# Editing an antibody Fv against ribosomal protein bL12

The target is large ribosomal subunit protein bL12 from Deinococcus radiodurans. Its site spans helices and adjoining loops, mixing charged and hydrophobic side chains. All structures and effects on binding described here are computed predictions, not measurements.

Target sequence: MAYDKQALIDQLGQLTIMELADLIDGLKETWGVTAAVAVSGGGAGAASPAAEEKTEFDVVLIDAGASKINVIKEIRGITGLGLKEAKDMSEKGGVLKEGVAKDEAEKMKAQLEAAGARVELK

Starting Fv: VH: QVQLVQSGAEVKKPGASVKVSCKASGYTSTNQARNWVRQAPGQGLEWMGWIYAAQRKTDYAQKVQGRVTMTADTSTSTAYMDLRSLRSDDTAVYYCARLTREGSGRYSFVWGQGTTVTVSS VL: DIVMTQTPLSLSVTPGQPASISCKSSQSLEDEDGDNFLYWYLQKPGQPPQLLIYEGSNRASGVPDRFSGSGSGTDFTLKISRVEAEDVGIYYCMQDLDNPYTFGQGTKVEIK

Folding the sequences together gives this model.
Amino acid sequence: MAYDKQALIDQLGQLTIMELADLIDGLKETWGVTAAVAVSGGGAGAASPAAEEKTEFDVVLIDAGASKINVIKEIRGITGLGLKEAKDMSEKGGVLKEGVAKDEAEKMKAQLEAAGARVELK
Amino acid sequence: QVQLVQSGAEVKKPGASVKVSCKASGYTSTNQARNWVRQAPGQGLEWMGWIYAAQRKTDYAQKVQGRVTMTADTSTSTAYMDLRSLRSDDTAVYYCARLTREGSGRYSFVWGQGTTVTVSS
Amino acid sequence: DIVMTQTPLSLSVTPGQPASISCKSSQSLEDEDGDNFLYWYLQKPGQPPQLLIYEGSNRASGVPDRFSGSGSGTDFTLKISRVEAEDVGIYYCMQDLDNPYTFGQGTKVEIK
Repeated sequence: MAYDKQALIDQLGQLTIMELADLIDGLKETWGVTAAVAVSGGGAGAASPAAEEKTEFDVVLIDAGASKINVIKEIRGITGLGLKEAKDMSEKGGVLKEGVAKDEAEKMKAQLEAAGARVELK
Repeated sequence: QVQLVQSGAEVKKPGASVKVSCKASGYTSTNQARNWVRQAPGQGLEWMGWIYAAQRKTDYAQKVQGRVTMTADTSTSTAYMDLRSLRSDDTAVYYCARLTREGSGRYSFVWGQGTTVTVSS
Repeated sequence: DIVMTQTPLSLSVTPGQPASISCKSSQSLEDEDGDNFLYWYLQKPGQPPQLLIYEGSNRASGVPDRFSGSGSGTDFTLKISRVEAEDVGIYYCMQDLDNPYTFGQGTKVEIK
């Protein structure tokens, strides 16, 4: 399909502020997570870069590894759950904490990986 | 600095329901499990259950199983405890709390101020 | 359910003197790697509970070193080496090894 910049601008200009906000949310969901797209678009450097940079991350346990004891202890500290629940999480994986600032998320990831887990920040 | 701020006192008749809210303030995440503990007048502490919103899980004490529903609204950092079919022996101060193990320097051991629920006929 | 039994249920202590509270569980609170799932809380008058000791013997952040926890398995002790006026309240032990989490009956500590 041919890209028509002006037609798209005209369509966007007919949206209410509420409709535009909803569209932006939909686009973020669809296109989010893609890291650097190599775009040689130089001239308007203030607009786009901030939209791609995440400030909050989910800490996701992918796999607890072979030595679960230390991973279970870290999960208890992160989640606030008891021993049984932390053991279940170490076996099933999943989101350990949502909406964590980048620096703290990286620290949690490093702590969990040092204990033997595989962790992703999403 | 983390605080848990609960909704105000309630007076109810037997058979009614009560919904207590617990809002986390400060910059800490609402993702840690939120426990509910009650204390009848002049009595000790009784754990009612927890909610862990990140995995949409709850666990309830057997004594209140079937009458309690715990929910959370992560957009407002607020947890709720709904107790139905109230009886006079449900009269208590209801606390929400983070009962997490201290391990990595996080502020995890926090209790709300308590919500007095009085059930009287 | 794991039953938590505290003794004594009440203490009256001269300021500056030691105090000791026992907590006994109906089942071992020790897991397979030797950690004890036992906690001590203080509820000061008119306040919610606050954590003193976690996992049997570890002081929570900000807790004075006059508080110490010891014991393992089914028998645990909280000691206050020198009781101060601010230590007045009700002390509870708790376990989170198994559901439901359960508390001891509480020990009221007063100053003579």

HC and LC mark the binder's heavy and light chains, and residues without a chain label belong to the target. Numbering is sequential along each chain. Each design is compared with its parent, the best design so far.

## HC alanine 33 to leucine and HC arginine 101 to tyrosine

HC Ala33 touches Leu81 and shares a backbone hydrogen bond with Thr79, while HC Arg101 lies against the like-charged Lys73 and Arg76. The variant is predicted to perform on par with the parent, which stays.

HC Leu33 adds contact with Gly80, and HC Tyr101 meets Gly77. Relief of repulsion may be offset by losses elsewhere, including a salt bridge to Lys87.

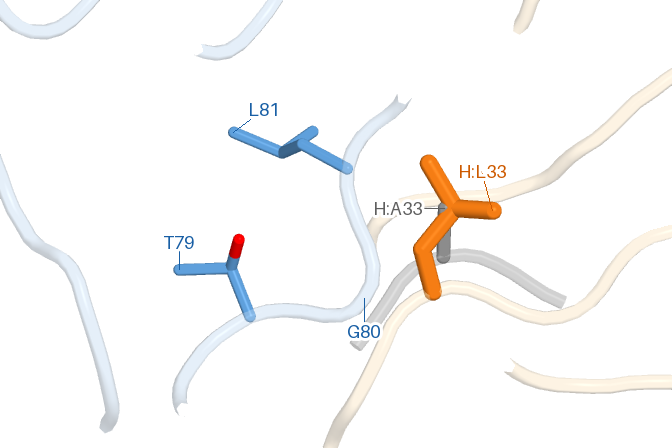
HC alanine 33 to leucine near Thr79 and Leu81, overlaid in the new pose, with the old side chain gray, the new orange and target residues blue. In every panel, a dashed line is a polar contact in that particular model; the description keeps to bonds found in a majority of the models.

## HC serine 29 to asparagine and HC tyrosine 107 to phenylalanine

HC Ser29 grazes Lys97, and HC Tyr107 makes no lasting contact. The predicted outcome is a large gain of affinity, and this design becomes the parent.

HC Asn29 hydrogen-bonds to Lys97, and HC Phe107 rests against Lys73 and Arg76, plausibly along their hydrocarbon stems. The binder shifts, bringing HC Leu99 onto Arg76 and letting LC Asp31 and LC Asp33 pair with Lys87. Either edit could be responsible.

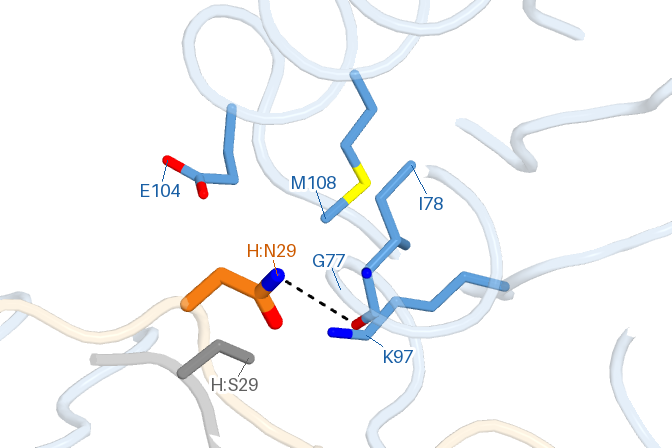
HC serine 29 to asparagine, overlaid in the new pose, near Ile78, Lys97 and Glu104.

## LC glutamate 32 to aspartate and LC leucine 97 to tyrosine

LC Glu32 has no stable partner in this parent, and LC Leu97 bonds to Lys84 through its own backbone. The modelled hold on the target is neither firmer nor looser, so the parent stays.

LC Asp32 remains unengaged, and LC Tyr97 keeps the backbone bond, which probably needs no particular side chain.

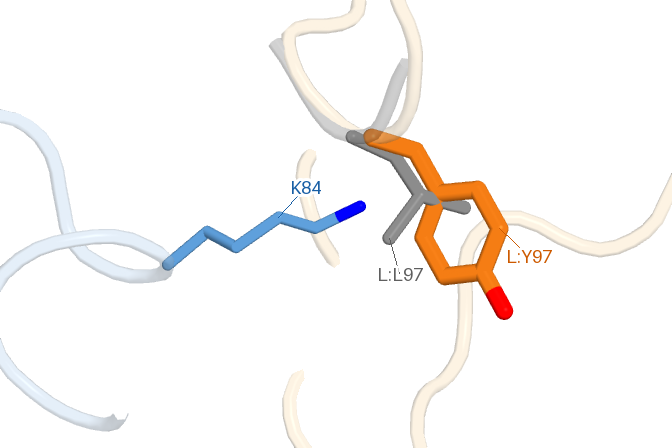
LC leucine 97 to tyrosine beside Lys84.

## HC glutamine 32 to leucine and HC tyrosine 52 to arginine

HC Gln32 hydrogen-bonds to the Gly77 backbone and contacts Thr79 and Gly80. HC Tyr52 covers Thr79 and Leu81 and bonds to the Leu96 backbone. Under these edits, predicted binding is worse, and both are dropped.

HC Leu32 disengages, and HC Arg52 retains only Leu81. Leucine's side chain cannot hydrogen-bond and arginine lacks an aromatic ring, so either change may contribute.

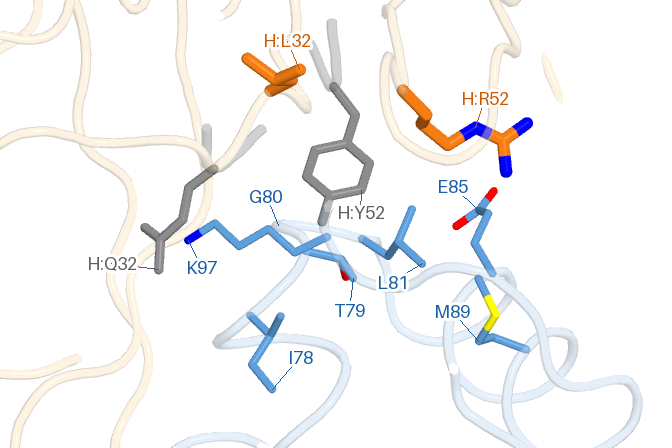
HC glutamine 32 to leucine and HC tyrosine 52 to arginine around Thr79, Gly80 and Leu81.

## HC threonine 28 to glycine and HC asparagine 31 to aspartate

HC Thr28 has no regular contact, and HC Asn31 only brushes Lys97. This pair does not appreciably change predicted binding, and the parent stands.

HC Gly28 stays unengaged, and HC Asp31 forms no salt bridge with Lys97. Both positions appear peripheral.

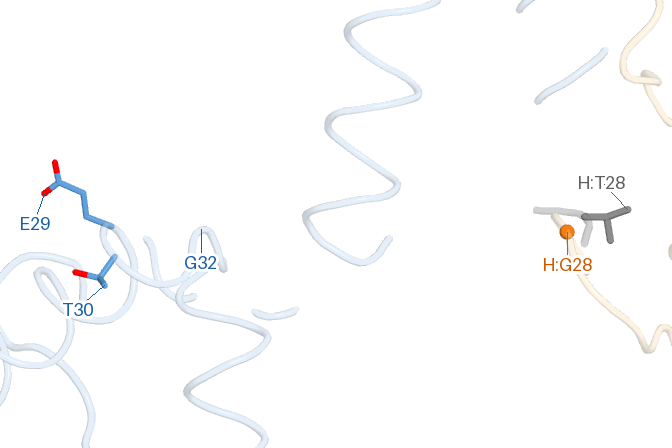
HC threonine 28 to glycine with target Glu29, Thr30 and Gly32.

## HC threonine 30 to asparagine and HC glutamine 32 to proline

HC Thr30 lacks a steady partner, whereas HC Gln32 engages Gly77, Thr79 and Gly80. In the prediction, the variant probably performs worse than the parent, and it is set aside.

HC Asn30 reaches Lys97 and the Glu98 backbone, but HC Pro32 only skims Ile78 through Gly80. The new contacts may not make up for proline's poorer fit.

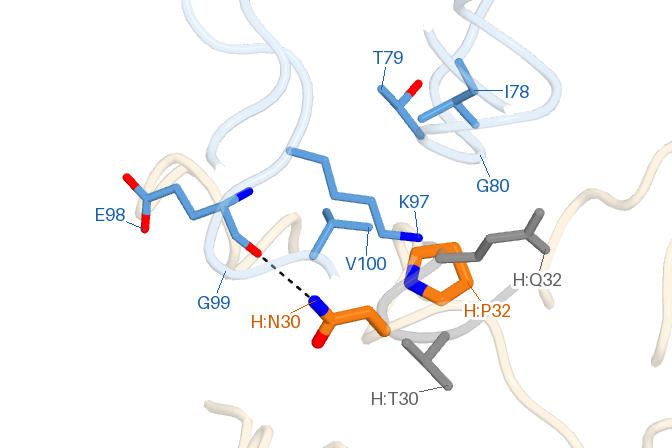
HC threonine 30 to asparagine and HC glutamine 32 to proline near Thr79, Lys97 and Glu98.

## HC asparagine 31 to aspartate, HC glutamine 32 to proline and LC leucine 97 to tyrosine

HC Asn31 grazes Lys97, HC Gln32 bonds to Gly77, and LC Leu97 bonds to Lys84. The computed result is a loss of affinity, so the parent stays.

HC Asp31 and LC Tyr97 behave like their predecessors, while HC Pro32 again makes only glancing contact. Proline is the likeliest cause, since the other edits have appeared in neutral designs.

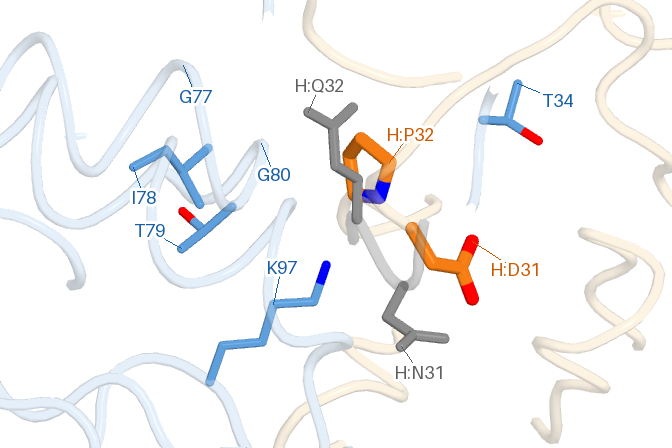
HC asparagine 31 to aspartate and HC glutamine 32 to proline near Gly77, Thr79 and Lys97.

## HC threonine 30 to histidine and HC alanine 33 to leucine

HC Thr30 is unengaged, while HC Ala33 bonds to Thr79 and touches Gly80 and Leu81. Judged against the parent, the predicted hold is about as firm, and neither edit is kept.

HC His30 just reaches Lys97. HC Leu33 reproduces alanine's contacts, suggesting that extra bulk fits but adds little.

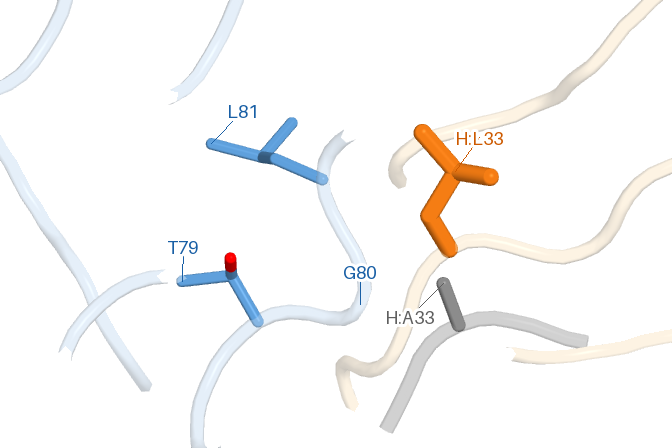
HC alanine 33 to leucine beside Thr79, Gly80 and Leu81.

## HC tyrosine 27 to leucine and HC alanine 33 to phenylalanine

HC Tyr27 touches Leu23, outside the main site, and HC Ala33 lies along Thr79 through Leu81. Under these edits, modelled binding is essentially unaffected, and the parent remains.

HC Leu27 disengages, and HC Phe33 keeps the packing without the backbone bond. HC Gln32 loses its Gly77 bond but, along with HC Thr30, gains contact with Lys97. These gains may compensate, so neither bond seems indispensable.

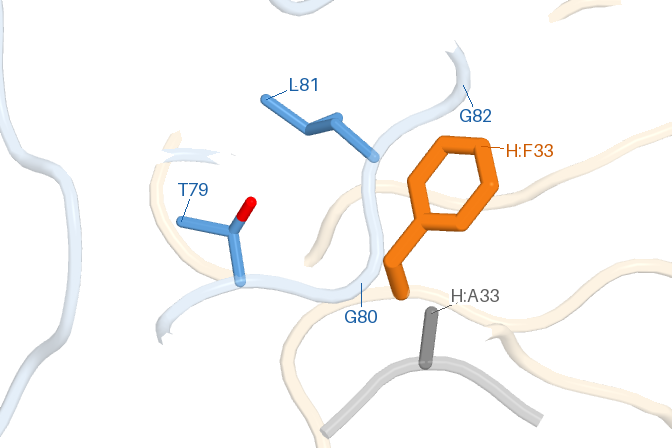
HC alanine 33 to phenylalanine beside Thr79 through Gly82.

## HC asparagine 31 to aspartate, HC tyrosine 52 to leucine and LC asparagine 99 to alanine

HC Asn31 brushes Lys97, HC Tyr52 spans Thr79, Leu81 and Leu96, and LC Asn99 has no stable contact. The variant is predicted to perform far worse than the parent and is discarded.

HC Leu52 contacts Thr79, Leu81 and Met89 but loses the Leu96 bond. HC Asp31 and LC Ala99 hardly meet the target. Aliphatic packing may be a poor substitute for tyrosine's ring and hydroxyl.

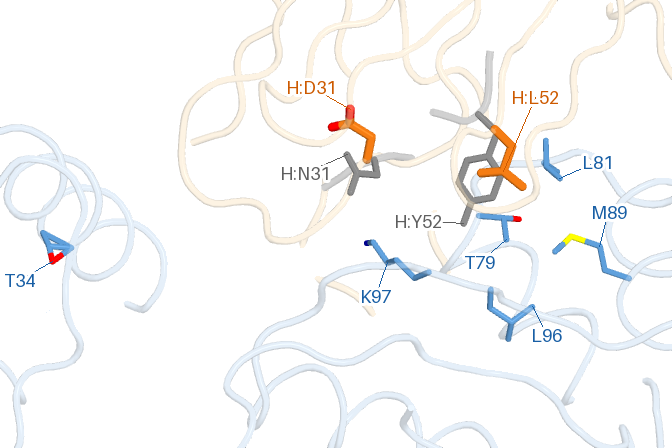
HC tyrosine 52 to leucine and HC asparagine 31 to aspartate near Leu81, Leu96 and Lys97.

## HC glutamine 55 to isoleucine, LC glutamate 32 to aspartate and LC asparagine 99 to alanine

HC Gln55 touches Met89 and bonds to the Val95 backbone, while neither LC residue has a steady partner. The predicted outcome is a slight gain of affinity, and all three edits enter the parent.

HC Ile55 makes hydrophobic contact with Val95, and HC Ala54 gains a backbone bond with Glu98. Both LC positions stay unengaged, which points to isoleucine without isolating it.

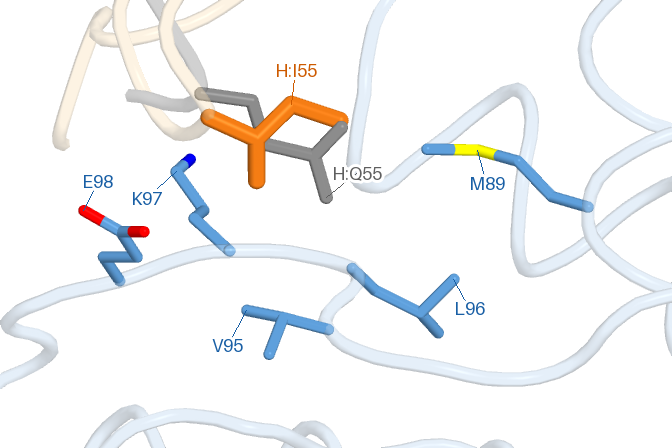
HC glutamine 55 to isoleucine near Met89, Val95 and Glu98.

## HC glutamine 32 to methionine, HC alanine 54 to tyrosine and HC leucine 99 to tyrosine

HC Gln32 bonds to Gly77, HC Ala54 bonds to Glu98, and HC Leu99 rests on Arg76 and Gly80. The modelled hold is far looser than that of the parent, which stays.

HC Met32 and HC Tyr54 still touch the target but lose those hydrogen bonds, and HC Tyr99 leaves Arg76 to lie along Gly80 through Gly82. Lost bonds and added bulk may both matter.

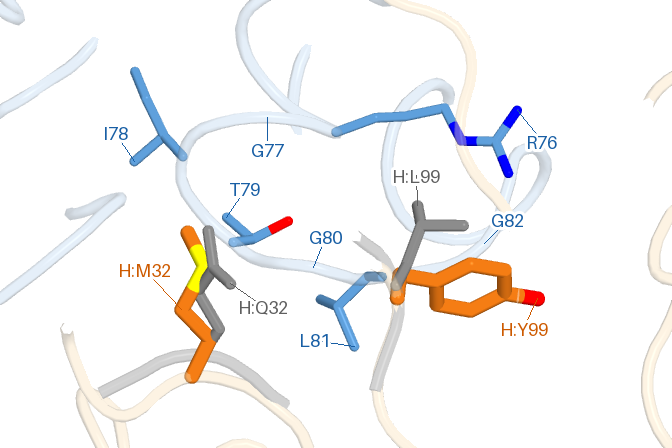
HC glutamine 32 to methionine and HC leucine 99 to tyrosine along Arg76 through Gly82.

## HC glutamine 32 to proline and HC arginine 101 to lysine

HC Gln32 engages Gly77, Thr79 and Gly80, and HC Arg101 now forms a salt bridge with Glu74. Under these edits, computed binding is probably worse, and neither is retained.

HC Pro32 again sits loosely, and HC Lys101 loses the bridge despite keeping the charge. Arginine's longer reach may matter here.

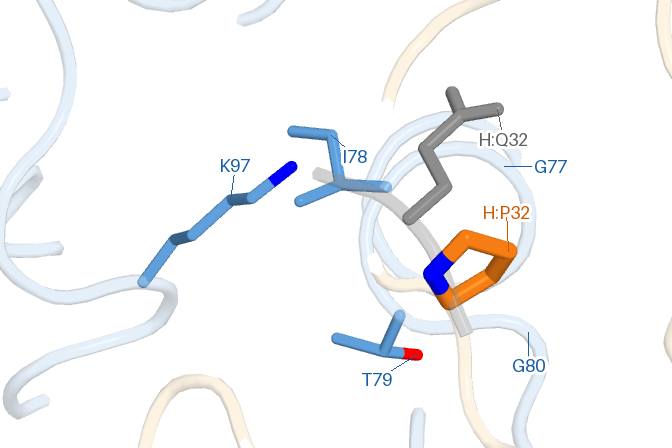
HC glutamine 32 to proline beside Gly77 through Gly80.

## HC tyrosine 52 to aspartate and LC phenylalanine 37 to methionine

HC Tyr52 links Thr79, Leu81 and Leu96, while LC Phe37 lies against Leu83 and Lys84. This pair greatly hurts predicted binding, so the parent stands.

HC Asp52 scarcely reaches Thr79 and Leu81, and LC Met37 keeps only Leu83. A short, charged side chain probably suits the hydrophobic Leu81 surface poorly.

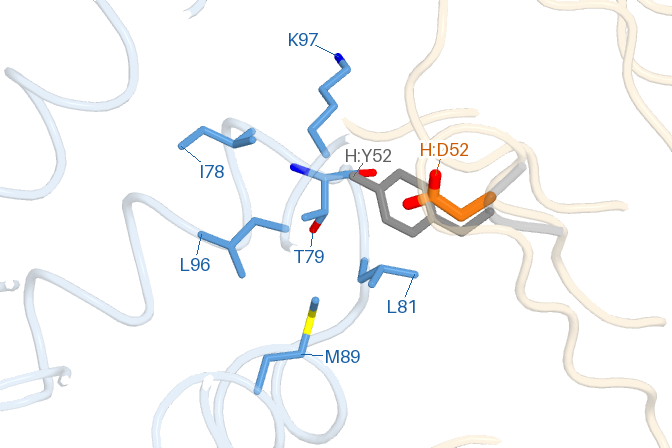
HC tyrosine 52 to aspartate near Thr79, Leu81 and Leu96.

## HC tyrosine 52 to glutamine and LC tyrosine 101 to phenylalanine

HC Tyr52 hydrogen-bonds to the Leu96 backbone, and LC Tyr101 to Glu85. The variant is expected to perform far worse than the parent and is dropped.

HC Gln52 keeps Leu81 but bonds to Gly82 and Glu85 instead, while LC Phe101, lacking a hydroxyl, loses contact. In the shifted pose, the new bonds apparently cannot replace what the tyrosines supply.

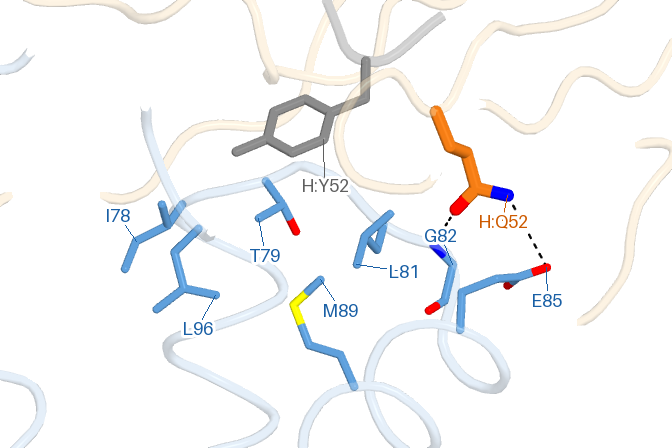
HC tyrosine 52 to glutamine near Leu81, Gly82 and Glu85.

## HC asparagine 31 to aspartate, HC tyrosine 52 to leucine and HC glycine 103 to proline

HC Asn31 grazes Lys97, HC Tyr52 bonds to Leu96, and HC Gly103 is unengaged. The prediction is a loss of affinity, leaving the parent in place.

HC Asp31 forms a salt bridge with Lys97, and HC Pro103 reaches Gln6 and Asp10. HC Leu52 again packs without the Leu96 bond, a loss that may outweigh these additions.

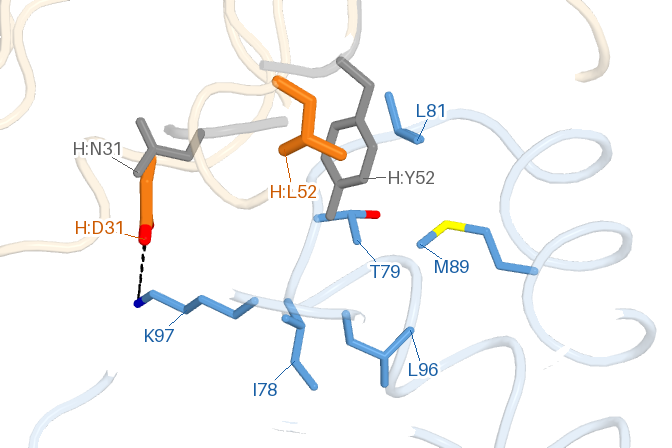
HC tyrosine 52 to leucine and HC asparagine 31 to aspartate near Thr79, Leu96 and Lys97.

## LC phenylalanine 37 to methionine and LC leucine 97 to tyrosine

LC Phe37 contacts Leu83 and Lys84, while LC Leu97 now only brushes Lys84. The predicted hold is firmer, and this design becomes the parent.

Both new side chains meet Leu83, and LC Tyr97 pairs backbone to backbone with Lys84. LC Asp96 gains a backbone bond with Leu83, and LC Asp35 a salt bridge with Lys73. Flexible methionine may make room for tyrosine, since neither edit belongs to an earlier improvement, but their separate effects are untested.

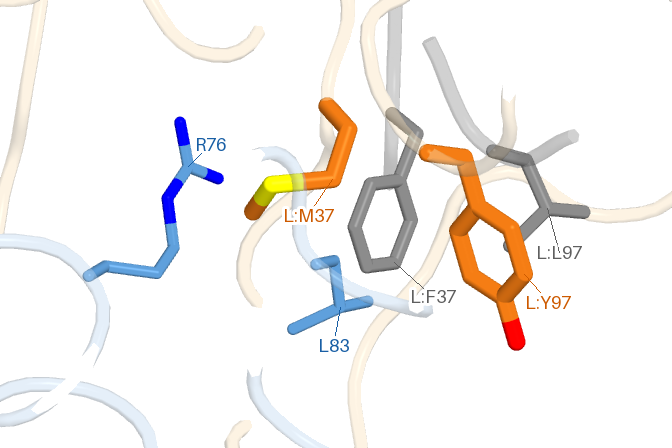
LC phenylalanine 37 to methionine and LC leucine 97 to tyrosine, overlaid in the new pose, near Arg76 and Leu83.

## The resulting design and the target's preferences

This last design is the best overall, with a confidently modelled interface and far better predicted binding than the start. It carries HC Asn29, HC Ile55, HC Phe107, LC Asp32, LC Met37, LC Tyr97 and LC Ala99.

Final Fv: VH: QVQLVQSGAEVKKPGASVKVSCKASGYTNTNQARNWVRQAPGQGLEWMGWIYAAIRKTDYAQKVQGRVTMTADTSTSTAYMDLRSLRSDDTAVYYCARLTREGSGRFSFVWGQGTTVTVSS VL: DIVMTQTPLSLSVTPGQPASISCKSSQSLEDDDGDNMLYWYLQKPGQPPQLLIYEGSNRASGVPDRFSGSGSGTDFTLKISRVEAEDVGIYYCMQDYDAPYTFGQGTKVEIK

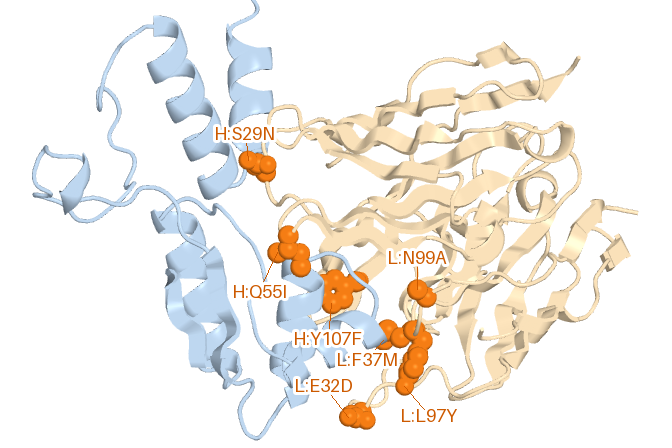
The final complex, with the target pale blue, the binder pale orange and changed side chains as orange spheres.

The predictions favor a binder that covers Thr79 through Leu81 while hydrogen-bonding to the target's backbone. HC Tyr52 supplies a ring and hydroxyl, and HC Gln32 an amide. HC Trp50 and HC Ala33 add packing, and the latter position tolerates larger hydrophobic residues.

Around this core, they favor hydrophobic or aromatic side chains at HC 55 against Val95, HC 99 and HC 107 against Arg76, and LC 37 and LC 97 against Leu83. Complementary charges complete the modelled interface: LC Asp33 and LC Asp35 pair with Lys73, LC Asp96 with Arg76, HC Arg101 with Glu74, and HC Lys57 with Glu85.

The main changes to avoid are replacements of HC Tyr52 or HC Gln32. Although neither is edited alone, every design lacking one is predicted to bind worse or probably worse, even when it gains contacts outside the site.